The target is a universal stress protein from Roseibacillus. The site addressed here combines a strand near its C-terminus with adjoining helices and loops, including the N-terminal end of the chain.

Target sequence: MKRILAAIDFSDVSSEVLAQTAALAQATGAQVTLVHGIEQLAAFYDIYGYTIPDVTSFETHARQRAQKALEERAQELQLSPDRYQTRVLTGPLVDSLIDCAREIDADLIVLGSHGHGIVARMLLGSTAQRIVNEAVLPSLIVPA

The starting design is a 64-residue minibinder: SMTKFEIKQQTVDILQENGFEIKEPILELADPDDPDKLALNVFLKDKKGQKLIVVLVFEKSELQ

Structure prediction before any mutation:
């Protein structure tokens, strides 16, 4: 096991995702890529009345805030900085996560059971099933 | 030069070596409409008793 891709959504299960990822990385010497997906920033048009020219600045700030939050949570891995990286994903969650897994040549994907877009159960839900089927990688599902 | 099948085998071995208790796995179609993919749902318990699931998807070509 050399490369673990872990995804968090900042829900209650994220701490257990980080704990399981940390334990495996410490035991195996694996590198960790910790990711969080953001999308649908265009929804701010409807809520805040932003014009099209303002969307780029708003998206930049949203990514920066997500990146900072992700870096703060990555400290829970208790790994030296050379053992992990953080990455904010943009676009469709499933496709973006699979693309990232392929790019880094991941050996394991770690996901939470409850939170945005991920449903863990005895039978795979459509989102989890797509990730597992399309990545064709071992997926560790951390229930709430 | 590990194959996708070998990565799956190694993942299970690593989990067992690190104190994860493996429960009875369930084999099923990954997608009812795709007969070329099977999912093995491996139920686990870590050292603290936390219940986990490792999902392994096999393409038909891996099972020759």
């Amino acid at each position: 096991m050399k490369r673990i891709l872990a995804a968090i959504d900042f829900s209650d299960v994220s701490s257990e995702v980080l704990a399981q990822t940390a334990a495996l990385a410490q035991a195996t010497g694996a590198q960790v890529t910790l990711v969080h997906g953001i999308e649908q920033l265009a929804a701010f048009y409807d809520i805040y009345g932003y014009t099209i020219p303002d969307v780029t600045s708003f998206e930049t700030h949203a990514r920066q805030r997500a990146q900072k939050a992700l870096e703060e949570r990555a400290q829970e891995l208790q790994l030296s900085p050379d053992r992990y990286q953080t990455r904010v994903l943009t676009g469709p969650l499933v496709d973006s996560l699979i693309d990232c897994a392929r790019e880094i040549d991941a050996d394991l994907i770690v996901l939470g059971s409850h939170g945005h877009g991920i449903v863990a159960r005895m039978l795979l839900g459509s989102t989890a099933q797509r990730i597992v089927n399309e990545a064709v990688l071992p997926s560790l599902i951390v229930p709430a | 030069s590990m194959t996708k099948f070998e990565i799956k085998q190694q993942t299970v071995d690593i989990l067992q070596e690190n104190g994860f208790e493996i429960k009875e796995p369930i084999l099923e179609l990954a997608d009812p409409d795709d007969p070329d993919k099977l999912a093995l749902n491996v139920f686990l318990k870590d050292k603290k008793g936390q219940k986990l699931i490792v999902v392994l998807v096999f393409e038909k070509s891996e099972l020759q």

The binder's third strand pairs with the target's strand, with backbone hydrogen bonds from binder Ile53 and Val55 to target Ile141 and Ser139, respectively. Its first helix lies against target Met1, Leu24 and Pro138. All structures and changes in binding described below are computational predictions, and none is confirmed by measurement. Each variant is compared with its parent, the best design up to that point.

## Val55 to Ile

If binder Val55 were changed to Ile, binding would probably improve. Valine rests against target Val132. Isoleucine keeps that contact and the backbone bond to Ser139, and also reaches target Arg121 and Ile141, while binder Asn41 comes to lie against Arg121. The extra carbon appears to fill space beside the paired strands. The substitution is carried forward.

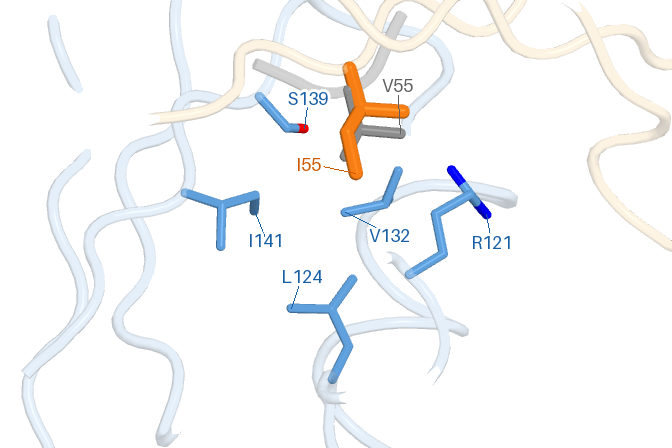
Binder Val55 to Ile, with the old side chain in gray, the new one in orange, and target Arg121, Val132, Ser139 and Ile141 in blue. The close-ups each come from a single predicted structure, whose polar contacts are dashed; the description keeps to bonds found in a majority of the models.

## Val57 to Asp

Set against the parent, the Val57 to Asp variant is far inferior in predicted binding. Valine contacts target Val132, whereas the aspartate variant cannot be placed on the target reliably. The cost of burying a charge against a nonpolar side chain is a likely cause. Valine is retained.

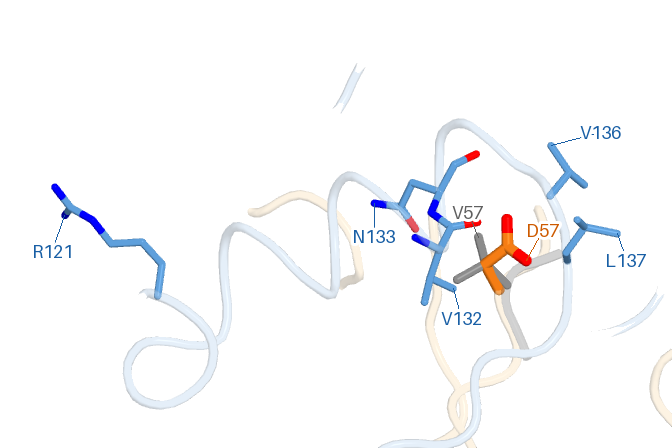
Binder Val57 to Asp, with target Val132, Asn133 and Leu137.

## Asn41 to Thr

In the Asn41 to Thr variant, the modelled interaction is weakened. Asparagine lies against target Arg121, but threonine finds no lasting partner, and binder Ile55 also loses Arg121. Asn41, which is kept, may help hold the arginine within reach of the isoleucine.

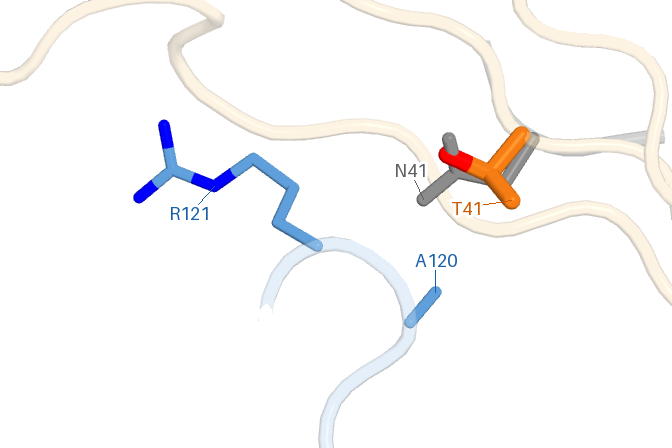
Binder Asn41 to Thr, with target Ala120 and Arg121.

## Glu28 to Trp

Changing binder Glu28 to Trp would probably compromise binding severely. The glutamate, on the first strand, forms a salt bridge with target Arg121; with tryptophan, no dependable arrangement of the complex emerges. Lost charge pairing, added bulk or both could be responsible. The parent stands.

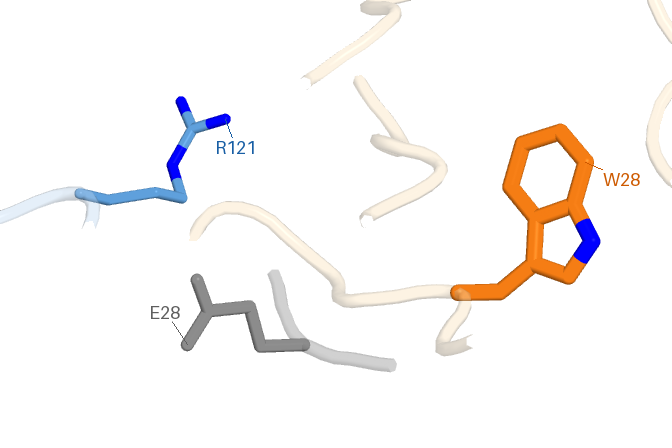
Binder Glu28 to Trp, superimposed on the parent's pose, with target Arg121.

## Phe20 to Leu

Compared with the parent, the Phe20 to Leu variant shows inferior predicted binding. From a binder loop, phenylalanine reaches target Leu24, while leucine makes no persistent contact with the target. Hydrophobicity alone seems insufficient without the reach of the ring, and phenylalanine stays.

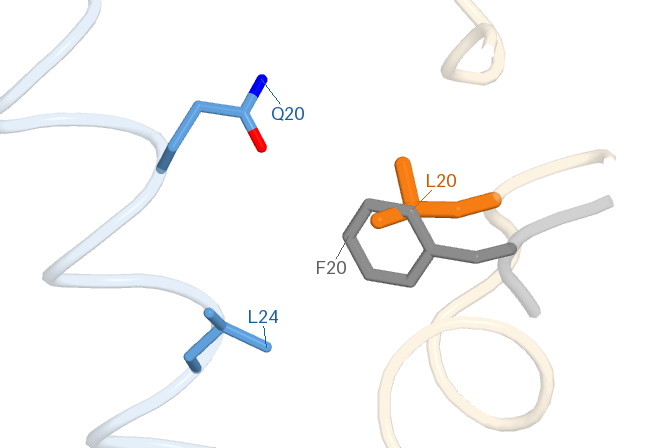
Binder Phe20 to Leu, with target Gln20 and Leu24.

## Ile14 to Phe

In the Ile14 to Phe variant, the computed interaction is greatly weakened. This residue of the first helix exchanges target Met1 for Leu24 and Thr28. Meanwhile, binder Gln10 loses its hydrogen bond to the Met1 backbone, and binder Ile55 parts from target Arg121. The ring apparently finds room only by disturbing other contacts, and it is not adopted.

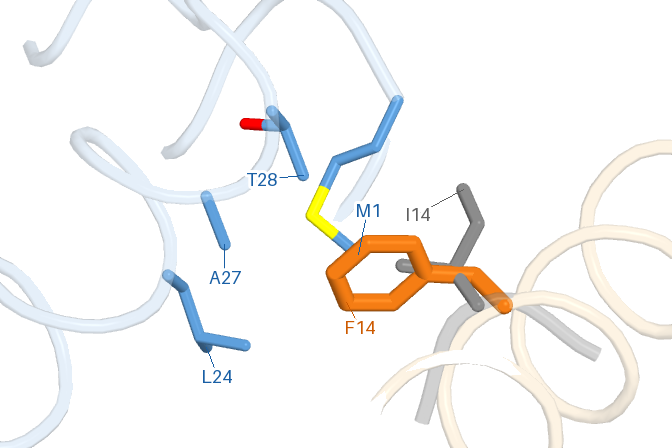
Binder Ile14 to Phe, with target Met1, Leu24 and Thr28.

## Gln50 to Lys

If binder Gln50 became Lys, binding would probably improve. On the third strand, glutamine only grazes target Glu16, Gln20 and Pro143. Lysine settles against Glu16 and Pro143 and donates hydrogen bonds to the backbone of target Pro143 and Ala144. A long, positive side chain plausibly suits this region, with its glutamate and C-terminus. This variant becomes the parent.

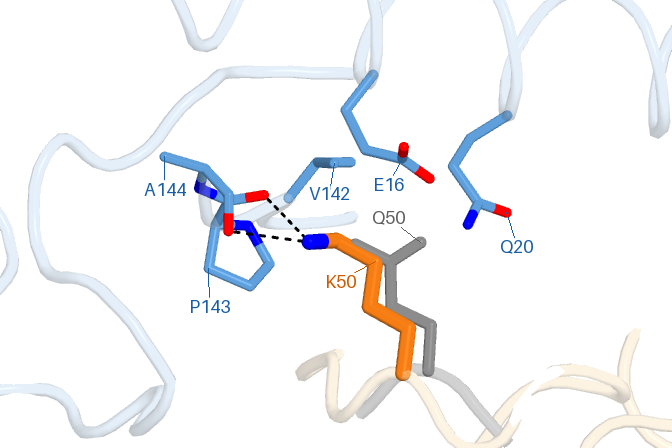
Binder Gln50 to Lys, with target Glu16, Pro143 and Ala144.

## Asp46 to Arg

Against the new parent, the Asp46 to Arg variant is predicted to bind far less well. The second-strand aspartate hydrogen-bonds to target Gln20, whereas arginine has no stable target partner. The binder shifts, and its Lys50 loses both the contact with target Glu16 and the bond to Pro143. A bulky positive residue may displace or repel the lysine. Aspartate remains.

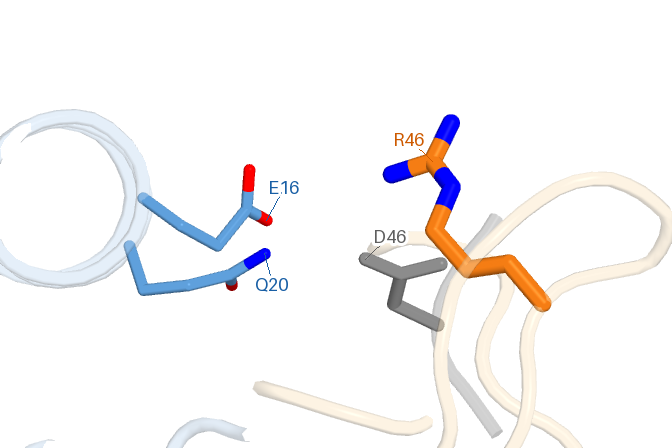
Binder Asp46 to Arg, with target Glu16 and Gln20.

## Ile7 to Val

In the Ile7 to Val variant, the predicted interaction is essentially preserved. From the first helix, either side chain meets target Asp107 and Pro138, which suggests that isoleucine's extra carbon is dispensable here. With no clear gain, the parent keeps Ile7.

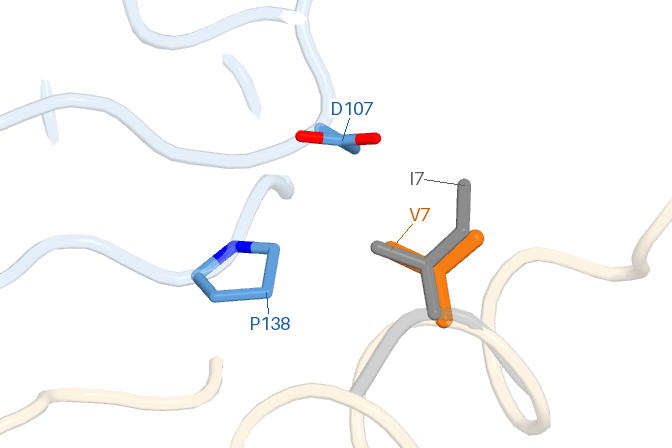
Binder Ile7 to Val, with target Asp107 and Pro138.

## Leu52 to Phe

Were binder Leu52 changed to Phe, binding would probably be badly compromised. This third-strand leucine sits among target Gln20, Leu140 and Val142. Phenylalanine trades Leu140 for Pro143, and the hydrogen bond from binder Asp46 to target Gln20 disappears. The space seems poorly shaped for a large, flat ring, and the substitution is discarded.

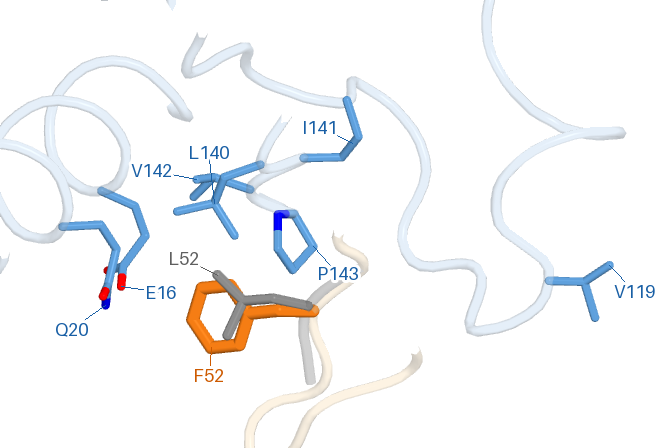
Binder Leu52 to Phe, with target Gln20, Leu140, Val142 and Pro143.

## Gln10 to Phe

The Gln10 to Phe variant is inferior to the parent in computed binding. Glutamine extends from the first helix to hydrogen-bond with the backbone of target Met1. The phenyl ring cannot form that bond and gains no consistent contact in exchange, which likely explains the decline. Glutamine is kept.

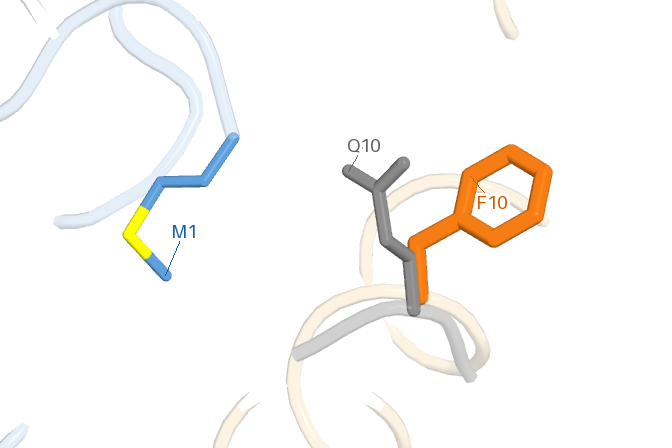
Binder Gln10 to Phe, with target Met1.

## Leu52 to Gln

In the Leu52 to Gln variant, the interaction is expected to be much weaker. Leucine's contacts with target Gln20, Leu140 and Val142 give way to a complex whose geometry is uncertain. Together with the phenylalanine result, this implies that the position needs both nonpolar character and a suitable shape. Leucine again stays.

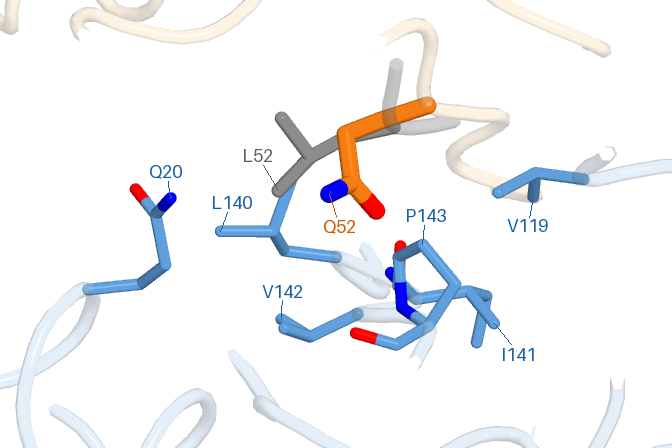
Binder Leu52 to Gln, superimposed on the parent's pose, with target Gln20, Leu140 and Val142.

## Phe43 to Val

Changing binder Phe43 to Val would probably impair binding greatly. The second-strand phenylalanine only brushes target Val119. Valine contacts target Ile118, while binder Val54 loses target Leu140. These contacts do not readily explain so large an effect; the ring may instead support the binder's own fold. The parent is unchanged.

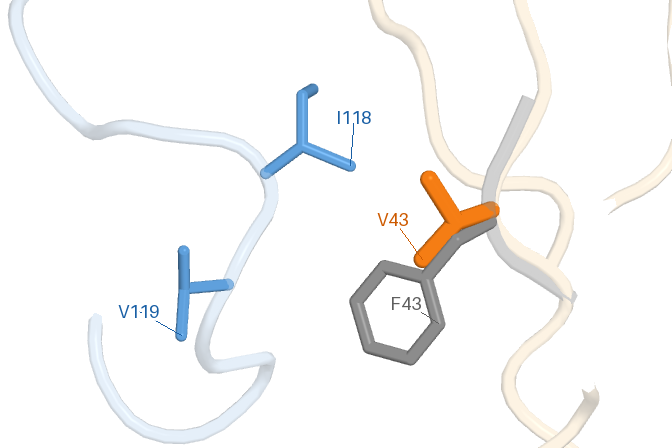
Binder Phe43 to Val, with target Ile118 and Val119.

## Lys8 to Met

Set against the parent, the Lys8 to Met variant is far superior in predicted binding. Both side chains lie on target Pro138, but the binder shifts and the contacts of its first helix rearrange. Binder Lys4 gains target Pro138, Ile7 gains target Met1, and Thr11 moves from Pro138 to target Leu24. Binder Ile14 and Leu15 give up Met1 and Leu24, respectively. Removing a charge beside the proline may let the helix seat more favorably. The substitution is carried forward.

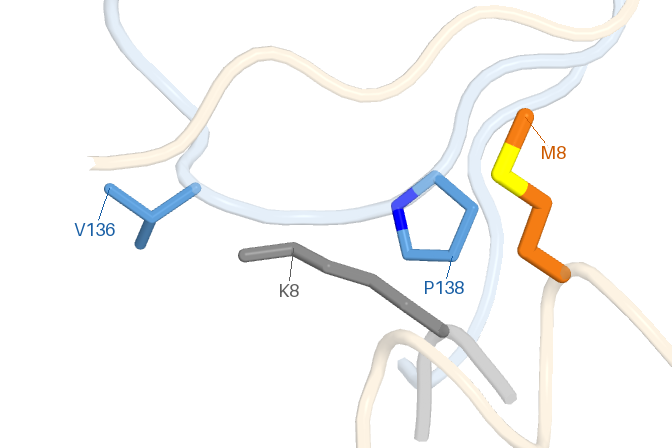
Binder Lys8 to Met, with target Val136 and Pro138.

## Met2 to Gln

In the Met2 to Gln variant, the modelled interaction is about as strong as before. Methionine, in the binder's N-terminal loop, makes only glancing contact with target Met1, whereas glutamine hydrogen-bonds to its backbone. Such a bond may do little more than replace one with water. The substitution is not retained.

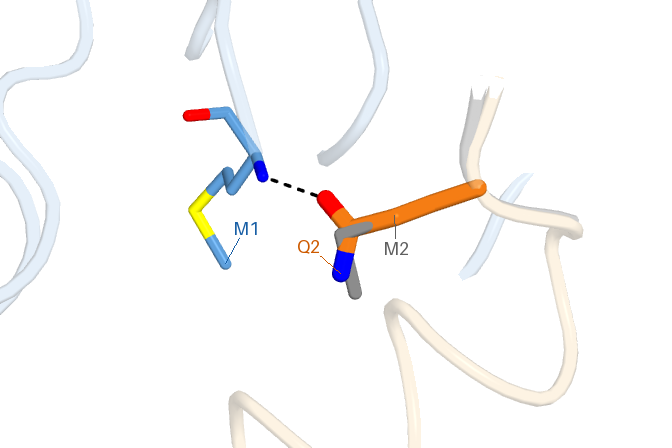
Binder Met2 to Gln, with target Met1.

## Met8 to Glu

If binder Met8 were changed to Glu, binding would probably suffer greatly. Glutamate scarcely reaches target Pro138, on which methionine rests, and binder Ile7 loses target Met1. Binder Lys50 regains packing and a hydrogen bond with target Pro143, evidently without compensating. Since lysine and glutamate both fare worse than methionine, the position appears to favor an uncharged, nonpolar residue. Met8 stays.

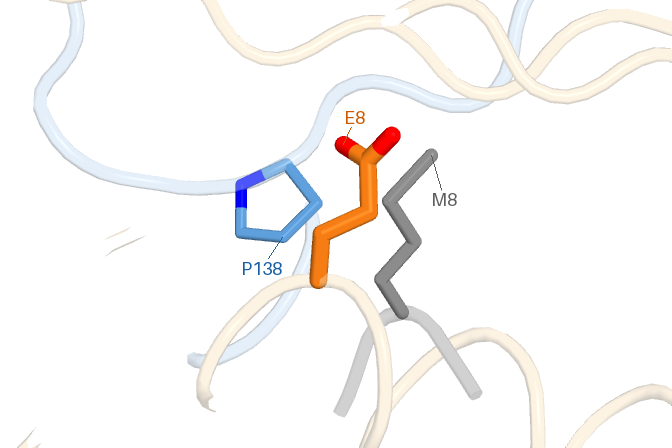
Binder Met8 to Glu, with target Pro138.

## Ile14 to Val

The Ile14 to Val variant is practically indistinguishable from the parent in predicted binding. In the current pose, both residues contact target Leu24 and Ala27. Binder Gln10 gains packing against target Met1 and Thr28, and binder Lys37 bonds to the backbone of target Asn133, without clear net benefit. The position seems to tolerate trimming better than enlargement, although phenylalanine was tried in an earlier pose. Isoleucine is kept.

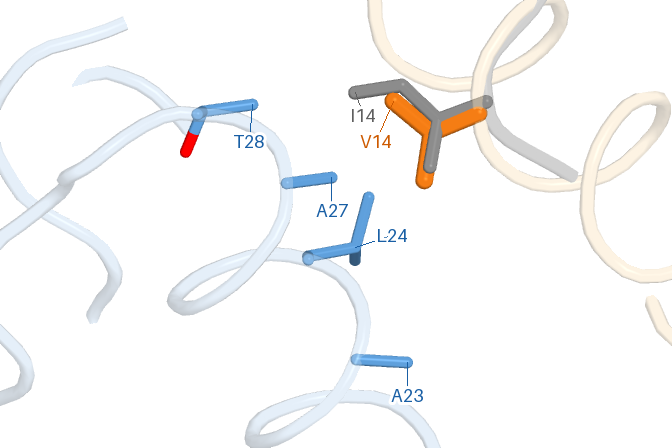
Binder Ile14 to Val, with target Leu24, Ala27 and Thr28.

## The resulting design

The best design overall combines Val55 to Ile, Gln50 to Lys and Lys8 to Met. It is predicted to bind far better than the starting design, and its interface is modelled with confidence.

Final sequence: SMTKFEIMQQTVDILQENGFEIKEPILELADPDDPDKLALNVFLKDKKGKKLIVILVFEKSELQ

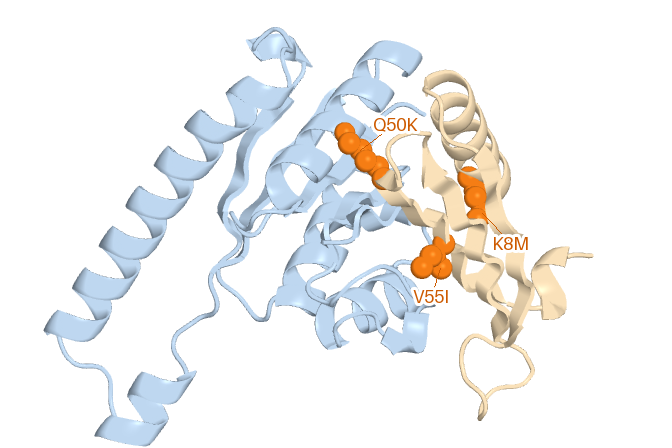
The final complex, with the target in pale blue, the binder in pale orange, and side chains that differ from the start as orange spheres.

The predictions favor a binder that pairs a strand with target Ser139 and Ile141 and covers the neighboring surface with aliphatic side chains: leucine at binder position 52 against Leu140 and Val142, isoleucine at 55 against Val132 and Ile141, and valine at 57 against Val132. On the binder's helix, they favor methionine at 8 over target Pro138, isoleucine or valine at 7 and 14, and glutamine at 10 to bond with the target backbone.

Around this core, the preferred binder residues are lysine at 50 beside target Glu16, phenylalanine at 20 and 43, and the polar Glu28, Asn41 and Asp46, although the earlier contacts of these polar residues are not evident in the final pose. The predictions disfavor charge at 8, aspartate at 57, arginine at 46, a polar or aromatic replacement at 52, large rings at 10, 14 and 28, and smaller side chains in place of those phenylalanines.